User: A phenylalanine sits on a strand among mostly polar neighbours at this site on a fucose-specific lectin from Pleosporales. How does my minibinder meet it?

Target: MKFTLPLLLTGLLTSLTTAIALPRGSSSAAIQIPGKSELRVYYQNGQNFIFEANVGPPTSAPSATRNIFTGVTRTNTPLAAVTWLETDPANPEIRVYYVTPRNTLAELAFIKGQWKVGADIGFAVQPDSDALYALRVGTTIIVGYSNADGNLAEAYYSTGTPVWQTYTL

Starting binder: VDDDPNQEFTEEQIENLIEALRMYVNGEADAAYTDRLIKIQFRFVLKQRYGISVNVEDVTLQDIKDLLEEVDQ

Predicted complex (target, then binder):
Amino acid sequence: MKFTLPLLLTGLLTSLTTAIALPRGSSSAAIQIPGKSELRVYYQNGQNFIFEANVGPPTSAPSATRNIFTGVTRTNTPLAAVTWLETDPANPEIRVYYVTPRNTLAELAFIKGQWKVGADIGFAVQPDSDALYALRVGTTIIVGYSNADGNLAEAYYSTGTPVWQTYTL
Amino acid sequence: VDDDPNQEFTEEQIENLIEALRMYVNGEADAAYTDRLIKIQFRFVLKQRYGISVNVEDVTLQDIKDLLEEVDQ
């Protein structure tokens, strides 16, 4: 068996070649899977696709990466994410927020084990802004951003009012 | 590199790439959405939907418009 040495060298080389390369100036976001020492990391690649990296225990290499969106995103879009348990503890809900090339707020949704395009939120974001955060407070999702006037604003969605709304802080 | 021509996409992902091409042709993508990036995405669609391989350097804006007309028939 003359390939054992090449396999060892190949293993070392493949570890070095599996790093996630990010475009210059790109953003990322992360969530912890509720109740687990597991996280998901969201990032933009060189084709402006949005990816998810699965990281098990902290300090682990990613076990998988997944293209979750091939739609049009602003180059160097900011990213934010939230997660919660609804009724299925095996399938947390996840939302990922990003900015379109038209400088509008947008959403991706992970529901029942499937990624899909989320709500068309559509509020204007200040051009070139990287300000973005997301939280869930009770049953209200809040997404902070810089609005067209350059002021901090929050988009929000509550289960009792199924329409995205916004206000300036 | 993220431009590997042998990547496989779902049908939904291909539809999203087609929409990116539409936005580019209509002048609706930002300036950092370069001609080369769009031509790579055109190559993905042409390869996967139609089985045709092209060199990115040979792709013209008219080629992209022609694809969009074919899709929209």

Reply: That is the target's Phe49, and the binder surrounds it with Phe9, Leu17, Gln41 and Phe44 while also reaching the nearby loops. All structures and outcomes here are computed predictions, not measurements.

User: The first candidate has lysine in place of Asp30, which hydrogen-bonds to the target's Thr75 backbone and touches Pro101, and tyrosine in place of Leu37, which rests on the target's Gln47. How does it compare with the start?

Reply: It probably underperforms by a wide margin. No reliable bound arrangement emerges, and the two mutations' effects cannot be separated.

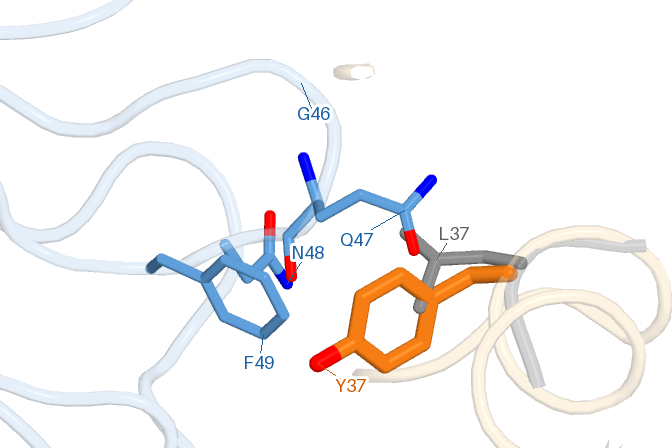
Tyrosine (orange) in place of Leu37 (gray), with target residues including Gln47 and Phe49 in blue. Here and below, any dashes link polar atoms that lie close in one sampled model; some don't hold up in repeat predictions, and the text doesn't count them.

User: In the first helix, Gln13 hydrogen-bonds to the target's Asn67 backbone, lies against Thr70 and bonds to it through its own backbone. Does leucine in place of Gln13 help or hurt?

Reply: It is predicted to hurt badly, leaving the binder's placement uncertain. Leucine's side chain cannot hydrogen-bond, so the link to Asn67 is likely lost.

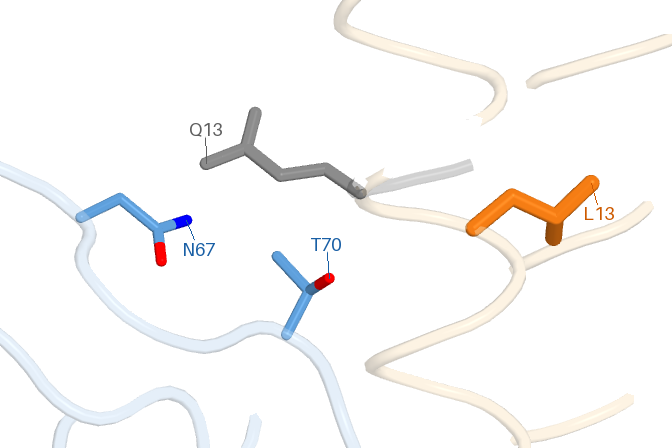
Leucine in place of Gln13, beside target Asn67 and Thr70.

User: Ile40, in the second helix, touches the target's Gln47. Is binding stronger or weaker with threonine in place of Ile40?

Reply: Much weaker, by prediction, with no settled complex. Smaller, more polar threonine may cover Gln47 poorly.

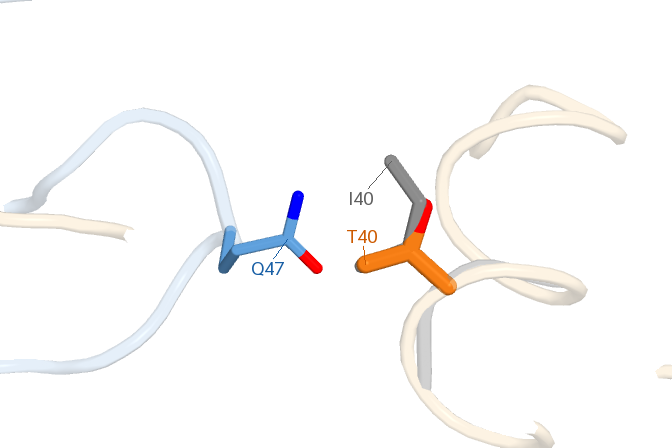
Threonine in place of Ile40, beside target Gln47.

User: Should serine in place of Ala32, a loop residue against the target's Thr75, go into affinity maturation?

Reply: No; it seems to undermine predicted binding severely. The docking is unresolved, though the added hydroxyl might lack a partner there.

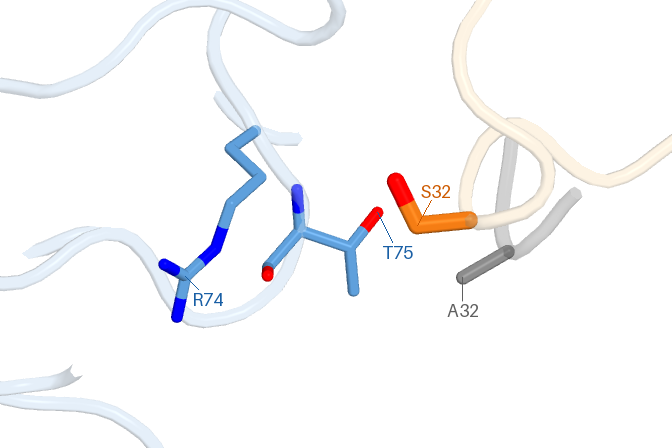
Serine in place of Ala32, near target Arg74 and Thr75.

User: Evaluate serine in place of Phe9, a loop residue touching the target's Phe49 and Thr70, together with phenylalanine in place of Asp30, by its Thr75 and Pro101.

Reply: This candidate probably falls far below the working design. It has no dependable pose. Losing the contact between aromatic rings could matter, but either mutation may be responsible.

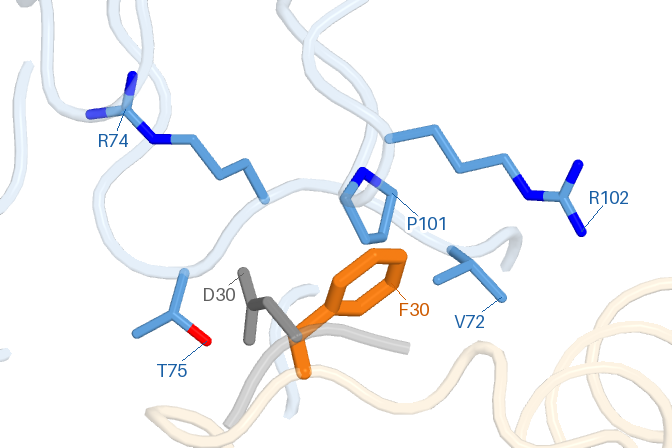
Phenylalanine in place of Asp30, near target Thr75, Pro101 and Arg102.

User: Leu37 touches the target's Gln47, while Gln41 bonds to the Gln47 backbone and meets Phe49. Do lysine in place of Leu37 and methionine in place of Gln41 help or hurt?

Reply: Together they are expected to hurt greatly, and their contacts are uncertain. The pair adds charge at a nonpolar position and removes a hydrogen-bond donor, either of which could unsettle the second helix's contact.

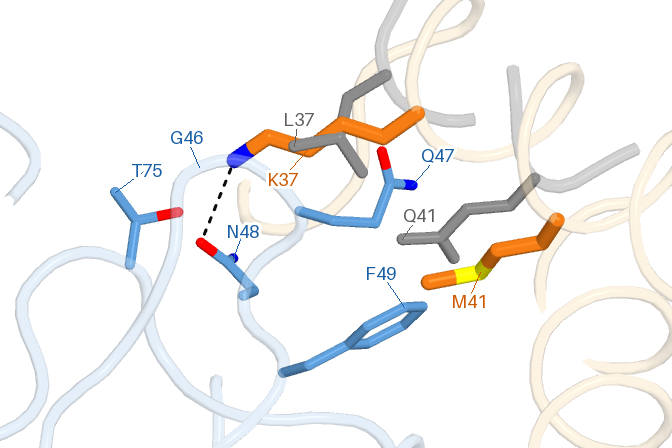
Lysine in place of Leu37 and methionine in place of Gln41, near target Gln47 and Phe49.

User: Is asparagine in place of Leu37 alone, at that same Gln47 contact, stronger or weaker?

Reply: Weaker in the prediction, again without a clear binding mode. Asparagine is close to leucine in size, which suggests that nonpolar character matters here.

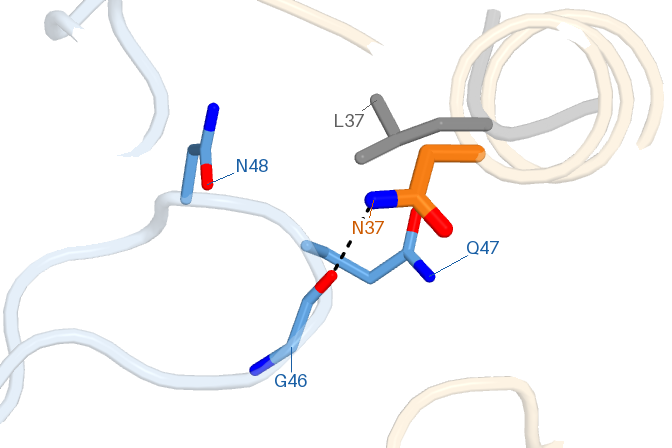
Asparagine in place of Leu37, near target Gly46, Gln47 and Asn48.

User: Should asparagine in place of Tyr33 and glutamate in place of Leu37 go forward? The loop tyrosine lies against the target's Asn48 and Val72, and the leucine against Gln47.

Reply: No; computed binding drops sharply. No trustworthy interface forms, perhaps because two broad packing surfaces give way to strongly polar groups at once.

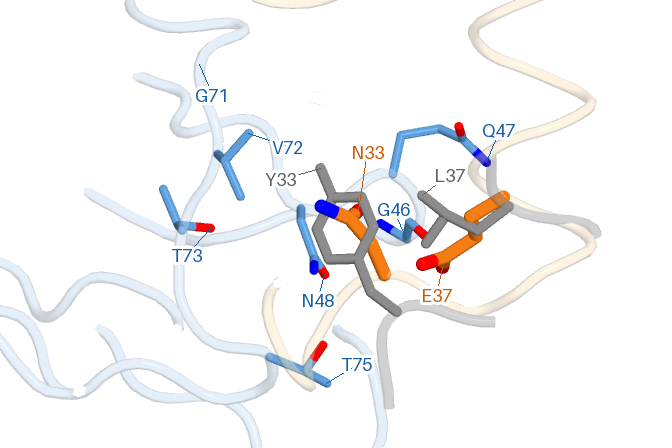
Asparagine in place of Tyr33 and glutamate in place of Leu37, near target Gln47, Asn48 and Val72.

User: Evaluate arginine in place of Gln41, the residue that bonds to the target's Gln47 backbone and touches Phe49.

Reply: It probably matches the working design, so it is not carried forward. Arginine keeps both contacts, plausibly because it too has a hydrogen-bond donor on a flexible stem. Elsewhere, binder Asp2 loses its bond to target Gly46, Phe9 leaves target Phe49, and Asn16 leaves target Gly71.

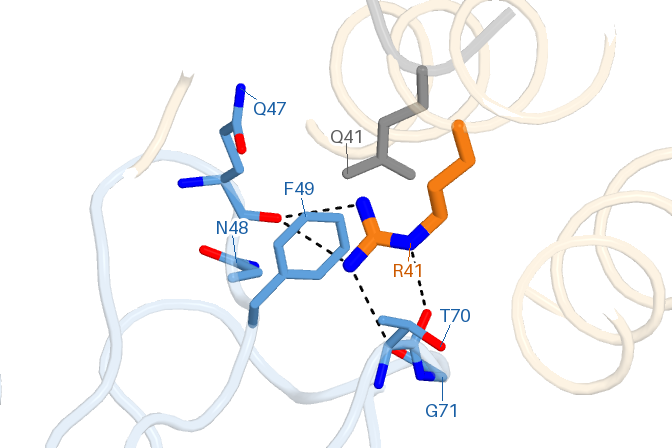
Arginine in place of Gln41, near target Gln47 and Phe49.

User: Met23, in the first helix, leans on the target's Val72. Does alanine in place of Met23 help or hurt?

Reply: It hurts modelled binding greatly. The binder finds no definite position, and alanine is presumably too short to reach that hydrophobic partner.

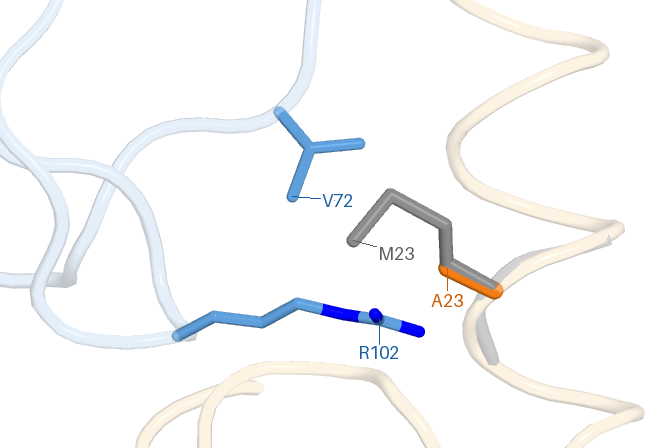
Alanine in place of Met23, near target Val72 and Arg102.

User: Phe44, in the second helix, meets the target's Phe49. Is the candidate with leucine in place of Phe44 stronger or weaker?

Reply: It is predicted to be far weaker, with no reliable contacts to inspect. Leucine is still hydrophobic, so the ring's size or flat shape seems to matter.

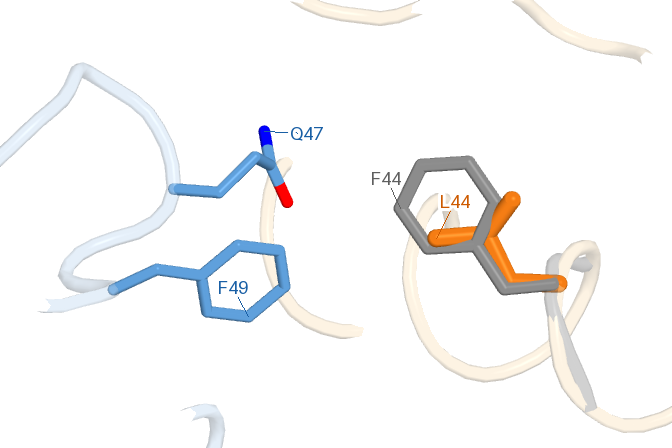
Leucine in place of Phe44, beside target Gln47 and Phe49.

User: Should tyrosine in place of Gln13 and asparagine in place of Ile40 go forward? Gln13 engages the target's Asn67 and Thr70, and Ile40 its Gln47.

Reply: No; expected binding is far poorer and the complex is ill defined. Both positions also suffer under other single mutations, so both may contribute.

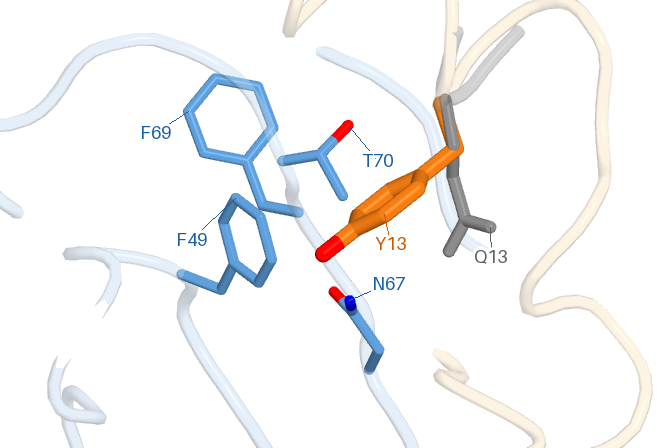
Tyrosine in place of Gln13, near target Asn67, Phe69 and Thr70.

User: Evaluate valine in place of Ala29 with glutamate in place of Asp30. In this loop, Ala29 only grazes the target's Pro101, while Asp30 touches it and bonds to the Thr75 backbone.

Reply: The pair probably outperforms the start, and this becomes the working design. Val29 nestles against the target's Val72 and Pro101, while Glu30 makes no lasting contact. Binder Ala32 trades its packing against Thr75 for a backbone hydrogen bond to it, and now touches Pro101. Valine's extra hydrophobic bulk is a plausible cause, though neither mutation is tested alone.

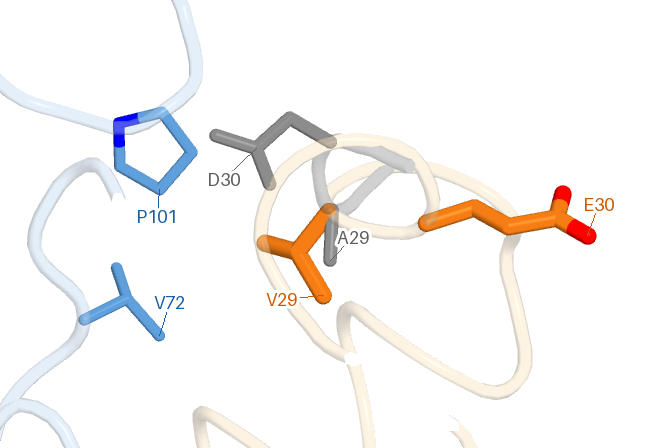
Valine in place of Ala29 and glutamate in place of Asp30, near target Val72 and Pro101.

User: On this new background, does leucine in place of Gln13, the partner of target Asn67 and Thr70, help or hurt?

Reply: Again it is predicted to hurt badly, with no convincing pose. The altered loop apparently cannot make up for losing this polar side chain.

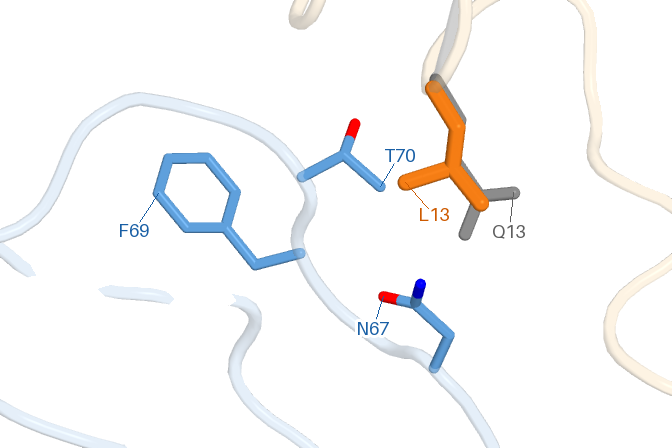
Leucine in place of Gln13, near target Asn67, Phe69 and Thr70.

User: Asn55 lies in a loop with no consistent target contact. Is aspartate in place of Asn55 stronger or weaker?

Reply: Neither; predicted binding is about on par, and Asn55 stays. Aspartate does not engage the target either, which likely explains it.

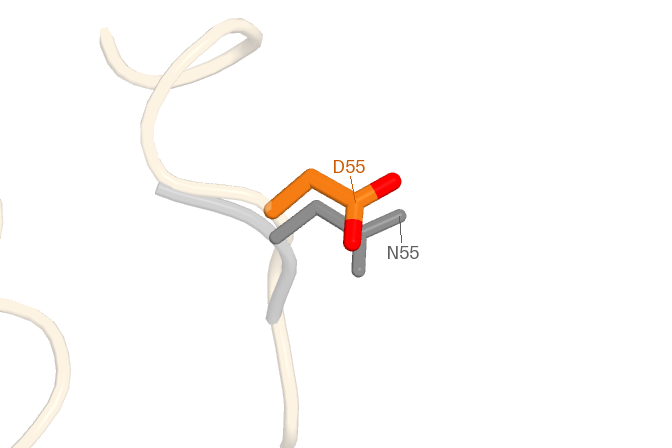
Aspartate in place of Asn55, with no target residue close enough to show.

User: Should aspartate in place of Glu12 go into affinity maturation? This first-helix residue has no persistent contact with the target.

Reply: Yes; it seems to boost computed binding and joins the working design. Asp12 has no steady partner either, so the contacts do not explain the gain.

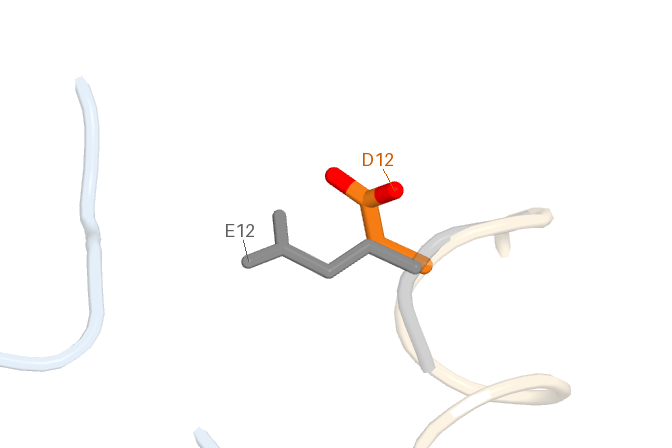
Aspartate in place of Glu12, with no target residue near enough to draw.

User: Evaluate histidine in place of Ala32, which now touches the target's Pro101 and bonds through its own backbone to Thr75.

Reply: It probably outperforms the working design by a large margin, and it is kept. His32 lies against the target's Arg74, Thr75 and Pro101, bonds through its backbone to Asn48 and Thr75, and also hydrogen-bonds to the Thr75 backbone. Binder Glu28 regains its original salt bridge with target Arg102. The ring may supply both packing surface and a polar group with a reach that serine lacks, although the serine candidate has a different background.

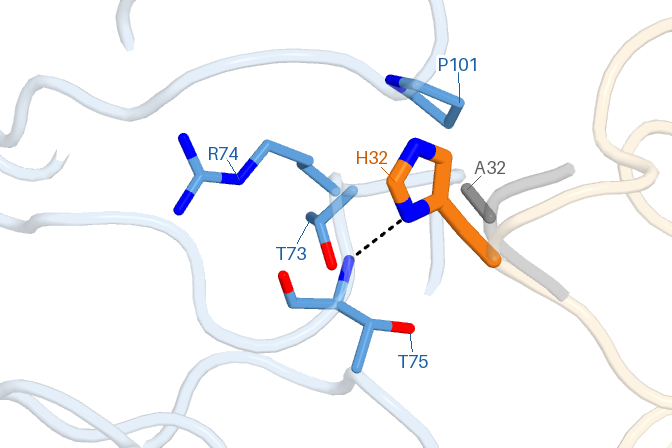
Histidine in place of Ala32, near target Arg74, Thr75 and Pro101.

User: Which design comes out best, and what does this target want?

Reply: The best carries Asp12, Val29, Glu30 and His32. It is predicted to bind far better than the start, with a confidently modelled interface.

Final binder: VDDDPNQEFTEDQIENLIEALRMYVNGEVEAHYTDRLIKIQFRFVLKQRYGISVNVEDVTLQDIKDLLEEVDQ

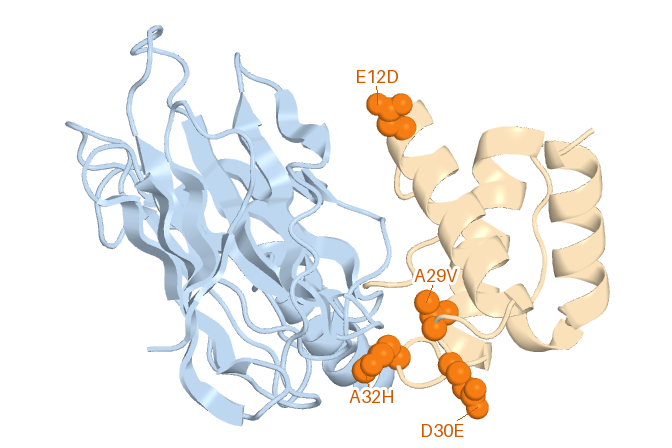
The final complex, with the target pale blue, the binder pale orange and the mutated side chains as orange spheres.

The predictions favor hydrophobic cover for the target's Phe49, especially the ring of binder Phe44, alongside Phe9 and Leu17. They also favor nonpolar Leu37 and Ile40 against target Gln47, and a long Met23 against target Val72, which Tyr33 also touches. Hydrogen-bond donors suit the target's exposed backbone: glutamine at binder position 13, and glutamine or arginine at 41. Near target Thr75 and Pro101, they prefer His32 and the Val29 and Glu30 pair, with Glu28 facing target Arg102. Asp12 is favored for no visible reason. They argue against leucine at 13 or 44, alanine at 23, serine at 32, and small polar side chains at 37 or 40.